# Nanobody variants against a Pseudomonas helix-turn-helix regulator

The target was a helix-turn-helix transcriptional regulator from Pseudomonas.

Target sequence: MARLEQIAPAPHPRAPATGGLCPRRERMVKQLILANLGDSLEVAELARACALSRSHFSRAFKCSTGLSPQEWIRQQRIQRAKELIIHSALSLTQISQECGFCDQAHFCHIFSRSEGVNPMTWRNHQLRVIAA

Starting nanobody, numbered sequentially along the chain: EVQVVESGGGLVQPGGSLRLSCAASGFPSSIMPPGMAWYRQAPGNQHERVAIILNSGKTHYPDSVKGRFTISRDNAKNTGYLQMNSLKSEDTAVYYCARIPVDVDTGVWLTYWGQGTQVTVSS

The predicted pose of the binder on its target:
Amino acid sequence: MARLEQIAPAPHPRAPATGGLCPRRERMVKQLILANLGDSLEVAELARACALSRSHFSRAFKCSTGLSPQEWIRQQRIQRAKELIIHSALSLTQISQECGFCDQAHFCHIFSRSEGVNPMTWRNHQLRVIAA
Amino acid sequence: EVQVVESGGGLVQPGGSLRLSCAASGFPSSIMPPGMAWYRQAPGNQHERVAIILNSGKTHYPDSVKGRFTISRDNAKNTGYLQMNSLKSEDTAVYYCARIPVDVDTGVWLTYWGQGTQVTVSS
């Protein structure tokens, strides 16, 4: 008595995951981004830290993370803004500066696209939750 | 499991000092040094933010405590501190610590709360 094992067809051969960042480089560049969210972050400098050209770095970063470096930075700046809204008494102007946005209007635009509501509305909701 | 425990509260006279501690354990090595915030709540009042230290090390304080309170951390001990000087009766409250790590691999920001420690400023 033999159990028939149907082997699924092999998936179409793909190139190995070449073009992604190795885990050490990926972690290192993510640490660099997270440590410097409030400052100017140049993609060329991040690429240099990885010993890659800017275009190669951007492709490799997206391969590894699913997002371009600029998209990943923007996402993290919004997350930092949310943490400052929750955990600090800073004004929205100060928060935009701490998160590396060029001005409050730009911050409000990007935040609203990300969160679906403007930062003032989002803050008022969070302050009610914290006060309860 | 991540644990956050406050300590260092107590009774102190006006003008006195206390140092609160916020000990944490159980963070995976993939996180950056966690940010930390201190809150306080007196009976009948809303929570007030009193200090924050970001994972970058930058600190911020509201005007009510600026110049009197200092937040700091010792990443090797996974412990943060709130030094409170020139204490006033209006500083009487339960003080809460929040630890705010970010996981480098995922980019996810998390918050872990302590249980609170009582500070009483009275003659």

All structures and effects on binding described here were computed, not measured, and reflect how a structure prediction model judged each interface.

## The CDR loops and the target's helices

In round 1, Val102→Ile in CDR3 was predicted to diminish binding. Both side chains lay against target Leu34, so the additional carbon found no new partner. Isoleucine may have fitted the space less comfortably, although the contacts showed no clear cause. Valine stayed.

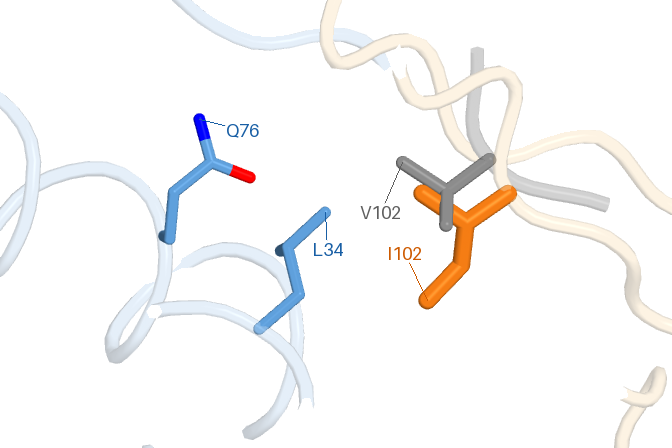
Val102→Ile, with the old side chain in gray, the new one in orange, and target Leu34 and Gln76 in blue. Dashes in these pictures mark polar contacts in a single prediction; the text counts only contacts that most of the models share.

Round 2 tried Ile52→Val in CDR2, and the modelled interaction got weaker. Isoleucine had rested against target His87 and Ser88, where a helix gave way to a loop, while valine only grazed them. The missing methyl group probably left the packing loose, and Ile52 was retained.

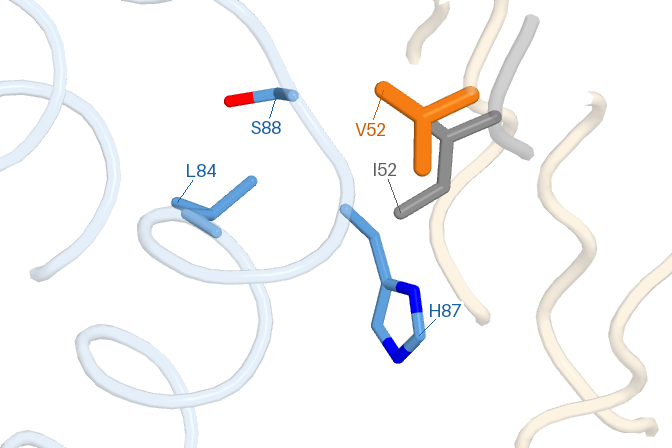
Ile52→Val beside target Leu84, His87 and Ser88.

Met36→Ile, the CDR1 mutation of round 3, made no appreciable difference to predicted binding. Neither side chain kept up a contact with the target, which fitted a neutral exchange of hydrophobic residues. The starting sequence remained the best design so far.

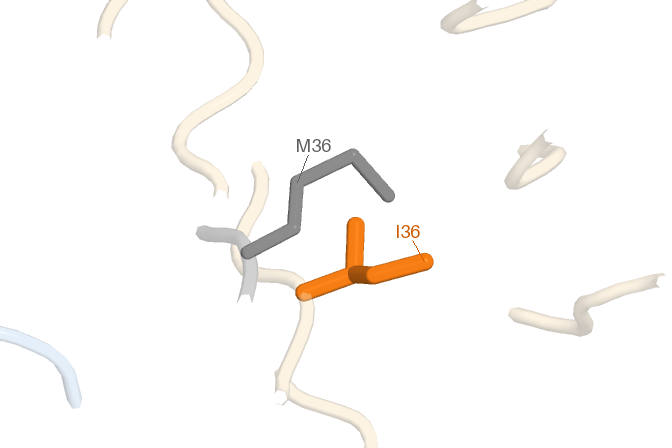
Met36→Ile, with no target residue near enough to be drawn.

Round 4 combined Met32→Phe + Asn55→Gln, and the predicted effect was neutral. In CDR1, Met32 had covered target Gln31, Leu34 and Ala35 along one helix; phenylalanine gave up the glutamine but kept the two hydrophobic partners. Position 55 in CDR2 had no consistent partner as either amide. Neither mutation was carried forward.

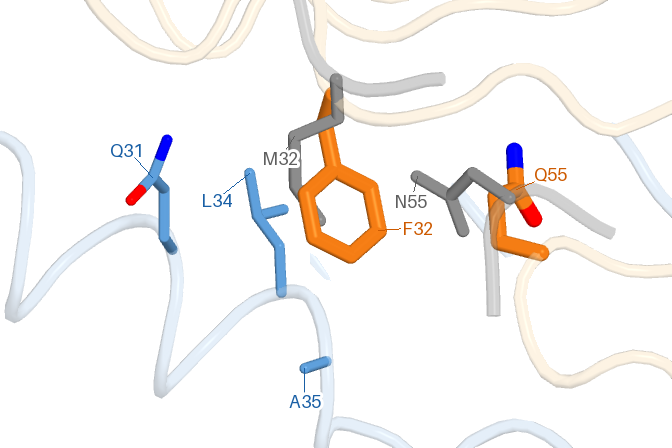
Met32→Phe + Asn55→Gln with target Gln31, Leu34 and Ala35.

In round 5, Asn55→Phe + Ala98→Leu was predicted to destabilize the complex severely. Asn55 had made no lasting contact, and Ala98, at the base of CDR3, had only brushed target His87. The variant could not be placed reliably on the target, so there were no new contacts to interpret. Added bulk at either site may have disturbed the loops, and the pair was discarded.

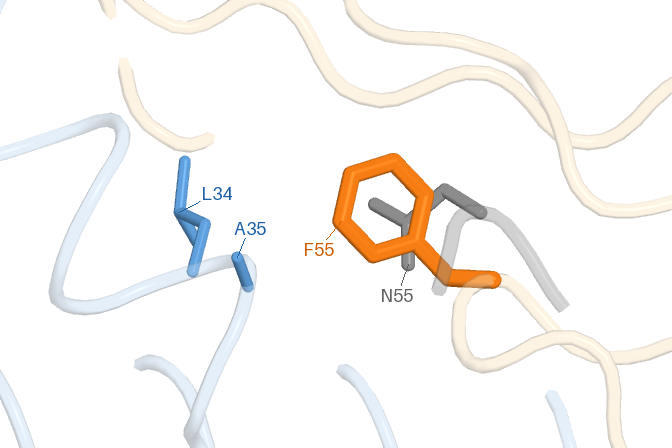
Asn55→Phe near target Leu34 and Ala35.

Round 6 made two CDR2 mutations, Leu54→Val + Ser56→Asn, and the modelled interaction got stronger. Leu54 had leaned on target Leu84, whereas valine only skimmed that residue and target Arg80. Asn56, like the serine before it, was just within reach of target Ala35 and Arg80. These contacts did not explain the gain, and neither mutation could be credited separately. The variant became the best design so far.

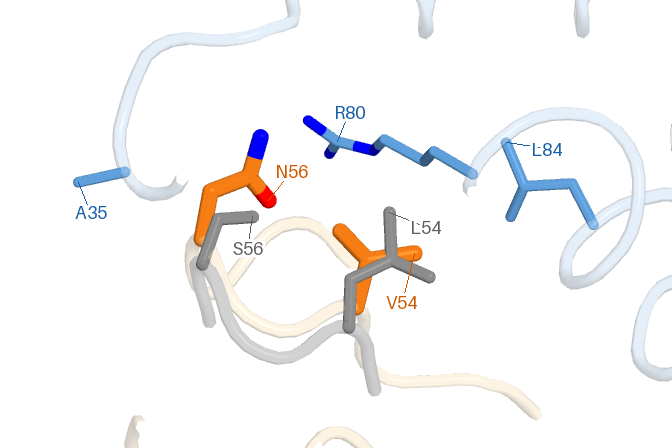
Leu54→Val + Ser56→Asn with target Ala35, Arg80 and Leu84.

## Around target Leu34 and Arg80

The predicted effect of Asn55→Leu + Ala98→Leu + Tyr112→Arg in round 7 was strongly negative. All three original residues had made only glancing contacts: Asn55 with target Leu34 and Arg80, Ala98 with target His87, and Tyr112 of CDR3 with target Arg3. No dependable binding geometry emerged for the variant, which was dropped. It shared Leu98 and a hydrophobic residue at 55 with round 5, casting suspicion on both without separating them.

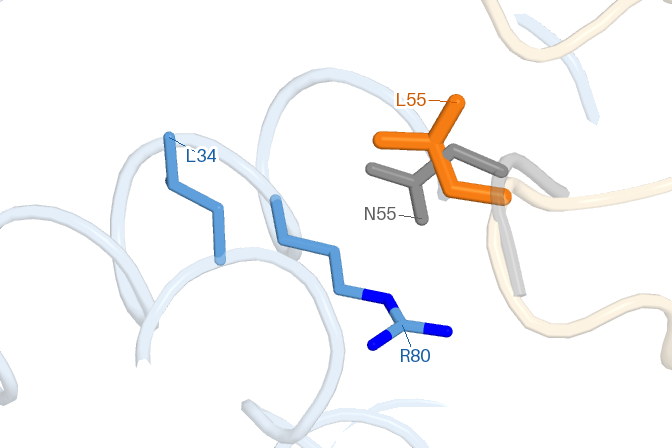
Asn55→Leu, laid onto the earlier design's pose, beside target Leu34 and Arg80.

Round 8, Asn55→Tyr + Gly107→Thr, was expected to hurt binding badly. The tyrosine hydrogen-bonded to the backbone of target Leu34 and lay against target Ala35 and Arg80, but CDR3 loosened. Thr107 lacked the glycine's backbone hydrogen bond to target Gln76, Asp105 lost its backbone hydrogen bond to target Lys30, and Val104 left target Leu34.

In the framework, Tyr39 and Arg49 gained packing against target His87 and Ile86, respectively, but Arg49 also came close to another positive charge, target Arg123. Changes this widespread suggested that the nanobody had shifted, at a cost the tyrosine's contacts could not repay. Neither mutation was kept.

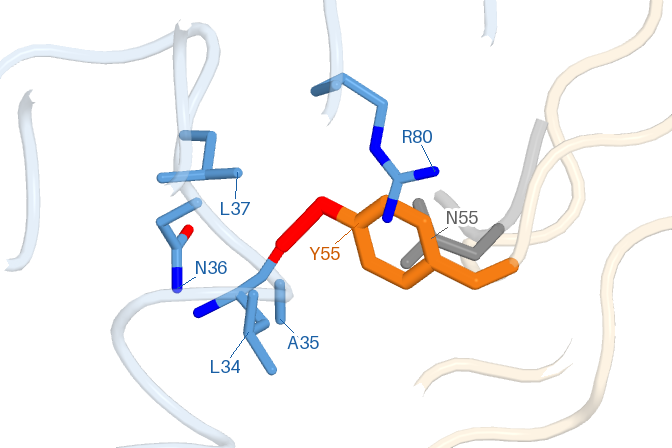
Asn55→Tyr among target Leu34, Ala35, Asn36, Leu37 and Arg80.

In round 9, Pro34→Met in CDR1 was predicted to boost binding. Proline had not engaged the target, while the longer, flexible methionine reached target Leu34. Elsewhere, the binder's Ala37 lost its packing against target His87, and Gly107 and Thr111 lost their hydrogen bonds to target Gln76 and Glu83, respectively. The new hydrophobic contact, or relief from proline's backbone constraint, may have outweighed those losses. Met34 joined the best design so far.

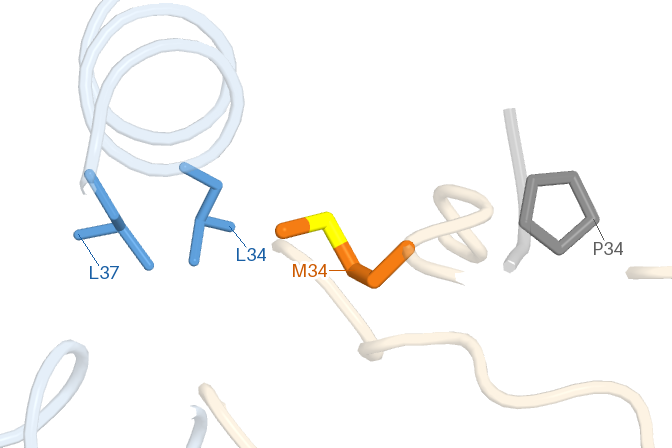
Pro34→Met, with the old binder laid onto the new pose, near target Leu34 and Leu37.

With Met32→Leu + Val108→Lys in round 10, the modelled interaction weakened. Leu32 held on to target Leu34 but no longer reached target Gln31 or Ala35. In CDR3, Lys108 lost the valine's faint contacts with target Gln6 and Pro9. The binder's Asn55 gained a hydrogen bond to the backbone of target Ala35, evidently too little to compensate. Reduced coverage of the helix was a plausible cause, and both mutations were set aside.

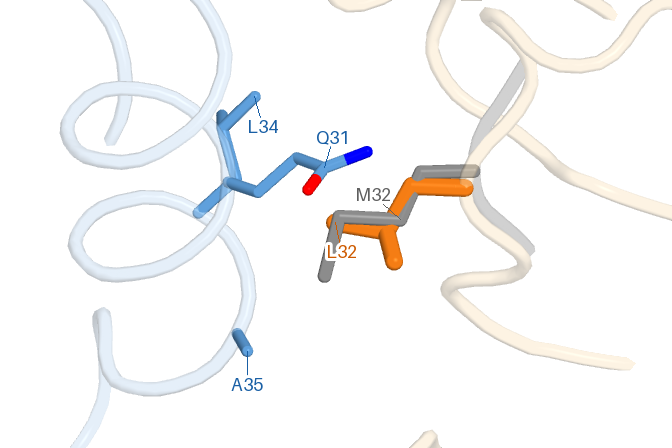
Met32→Leu alongside target Gln31, Leu34 and Ala35.

## CDR2 and the surface around target Glu98

Round 11 brought Met36→Ile + Val54→Leu + His60→Tyr, which together were predicted to stabilize the complex. His60 in CDR2 had contacted only target Leu90. Tyrosine kept that contact, extended across target Gln94 and Glu98, and hydrogen-bonded to the glutamate, a natural partner for a phenolic hydroxyl. Leucine, back at position 54, packed against target Leu84 and Glu98, which valine had scarcely reached.

Ile36 stayed out of contact, and the binder's Met34 lost its packing against target Leu34. Since Met36→Ile alone had been neutral, the fuller CDR2 surface was the likeliest explanation, though the shares of positions 54 and 60 could not be separated. All three mutations were carried forward.

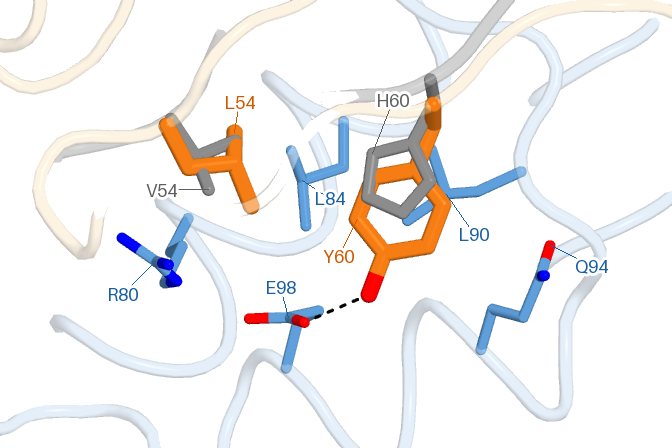
His60→Tyr + Val54→Leu with target Arg80, Leu84, Leu90, Gln94 and Glu98.

## CDR1, CDR3 and the helix bearing target Arg27

Pro28→Thr in round 12 left the modelled interaction essentially unchanged. This CDR1 position did not engage the target in either form. Thr111 in CDR3 regained its hydrogen bond to target Glu83 without an evident overall benefit, and the proline stayed.

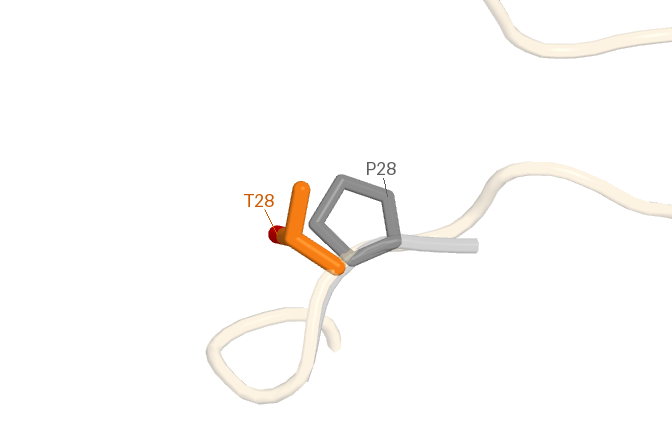
Pro28→Thr, with no target residue close enough to appear.

In round 13, Ser30→Met + Asp105→Glu was expected neither to help nor to hurt. Met30 in CDR1 settled against target Arg27, which serine had hardly touched. Meanwhile CDR3 let go of that arginine: Glu105 kept the backbone hydrogen bond to target Lys30 but not the aspartate's salt bridge, and Val104 lost its packing against the arginine too. Gain and loss may have cancelled, and preserving the charge had not preserved the ion pair. The best design so far stood.

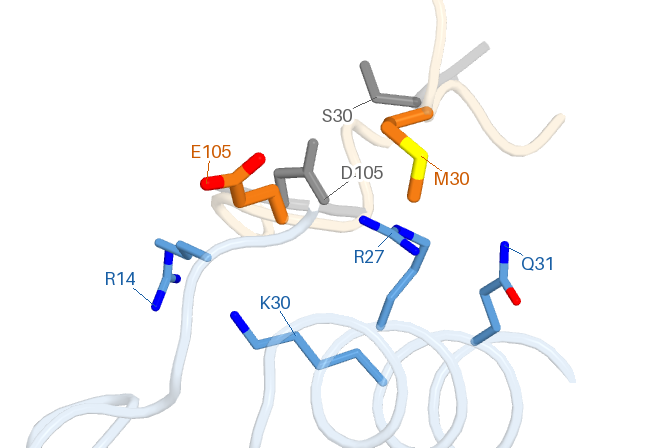
Asp105→Glu + Ser30→Met around target Arg14, Arg27, Lys30 and Gln31.

Round 14 paired Met32→Asn + Thr106→Gln and was predicted to diminish binding sharply. Methionine had covered target Leu34 and Ala35, whereas the shorter, polar asparagine made no sustained contact. Gln106 in CDR3 added only a light touch on target Pro9. The pair was rejected. Although position 32 had always changed alongside another site, the pattern suggested a need for hydrophobic reach: phenylalanine kept both partners and was tolerated, leucine kept one and fared worse, and asparagine kept neither and fared far worse.

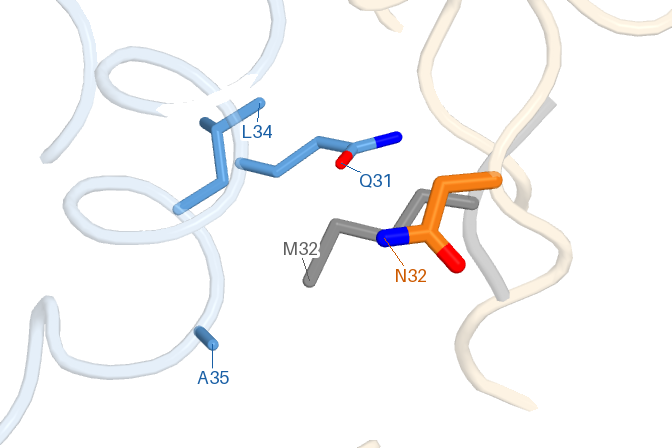
Met32→Asn opposite target Gln31, Leu34 and Ala35.

## Along CDR3

For Ile100→Asn + Asp105→Gln + Gly107→Ile in round 15, the predicted effect was negative. Asn100 still met target His87 but lost the isoleucine's packing against target Glu83. Uncharged Gln105 only grazed target Arg27, giving up both the salt bridge and the backbone hydrogen bond to target Lys30. Ile107 did find new packing, on target Lys30 and Trp72.

The changes spread further. The binder's Met34 gained packing and a backbone hydrogen bond with target Arg80, while Asn55 lost its hydrogen bond to that residue. Ile52 came off target His87, Val104 came off target Lys30, and Arg49 again approached target Arg123. The losses apparently dominated, but no single mutation could be blamed, and none was kept.

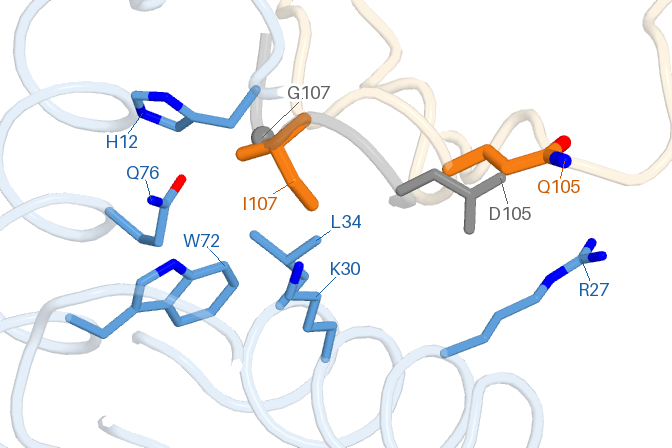
Gly107→Ile + Asp105→Gln with target residues including Arg27, Lys30, Trp72 and Gln76.

Round 16 tested Ile100→Tyr alone, and predicted binding stayed about level. Tyrosine lay against target Glu83 and His87 just as isoleucine had. The site seemed to have room for an aromatic ring but offered it no additional partner, so Ile100 remained.

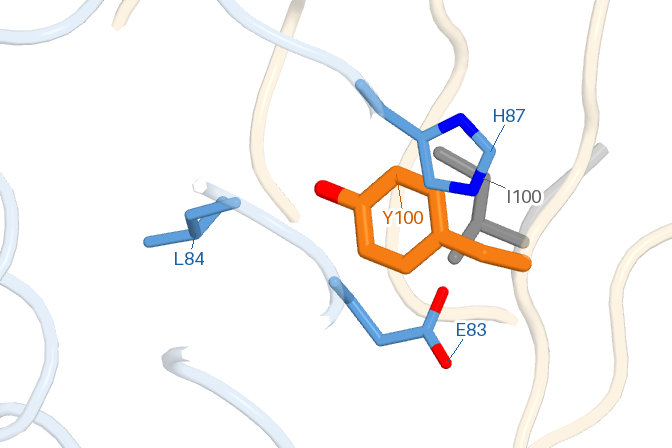
Ile100→Tyr next to target Glu83, Leu84 and His87.

Val108→Lys, on its own in round 17, had a neutral predicted effect. Neither residue held a contact with the target, and valine was retained. Although the background had changed since round 10, this result pointed to Met32→Leu as the more likely source of that earlier loss.

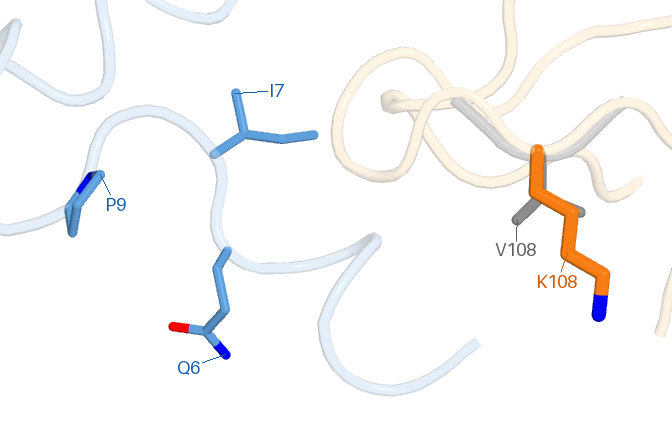
Val108→Lys near target Gln6, Ile7 and Pro9.

In round 18, Val104→Glu + Thr106→Gln was predicted to destabilize the complex greatly. Val104 had nestled among target Arg27, Lys30, Gln31 and Leu34, while Thr106 had no regular partner. The variant yielded no trustworthy placement and was dropped. Glutamate might seem suited to two basic neighbours, but arginine and lysine also have long aliphatic stems, and valine probably used these, with the leucine, as a nonpolar seat. Burying a carboxylate there would be costly. Still, Thr106→Gln had also been present in the large loss of round 14, so its contribution could not be excluded.

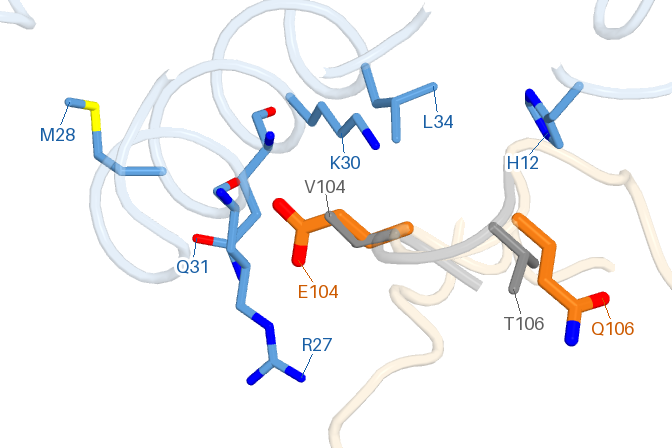
Val104→Glu + Thr106→Gln, laid onto the earlier design's pose, with target residues including Arg27, Lys30, Gln31 and Leu34.

## The whole interface

The best design overall was the variant from round 11: EVQVVESGGGLVQPGGSLRLSCAASGFPSSIMPMGIAWYRQAPGNQHERVAIILNNGKTYYPDSVKGRFTISRDNAKNTGYLQMNSLKSEDTAVYYCARIPVDVDTGVWLTYWGQGTQVTVSS

It differed from the start by Pro34→Met + Met36→Ile + Ser56→Asn + His60→Tyr, position 54 having returned to leucine. Its modelled interaction was far stronger than that of the starting nanobody, and its interface was predicted with confidence.

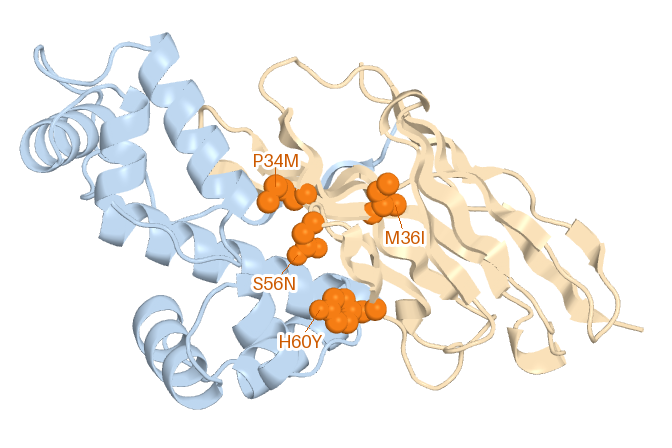
The final complex, with the target in pale blue, the binder in pale orange, and side chains that differ from the start as orange spheres.

The predictions favored a binder that covered the target helix from Arg27 to Ala35 with well-fitted hydrophobic side chains: a long or aromatic one at 32, valine rather than isoleucine at 102, and probably a compact nonpolar one at 104. Asp105 added a salt bridge to target Arg27, though its loss was tolerated in a variant where Met30 packed there. At binder position 34, methionine was preferred to proline, even though its direct contact did not persist.

Around target His87 and Ser88, the favored design packed with Ile52, which did better than valine, and with Ile100, for which tyrosine served about equally. Thr111 and framework residues Tyr39 and Arg49 supplied hydrogen bonds in this region, while Trp109 lay across target Leu37, Gln79, Arg80 and Glu83 and bonded to target Gln76. These four were never mutated, so their importance was inferred from contacts alone. Near target Glu98, the preferred combination joined packing by Leu54 and Tyr60 with hydrogen bonds from Asn56 and Tyr60 and a salt bridge from Lys58.

On the less certain evidence of combined mutations, the predictions argued against a short polar residue at 32, a charge at 104, hydrophobic or aromatic replacements for Asn55, and extra bulk at Ala98, Thr106 or Gly107. They favored extending the contact surface while keeping CDR3 seated and the target's Leu34 and Ala35 covered.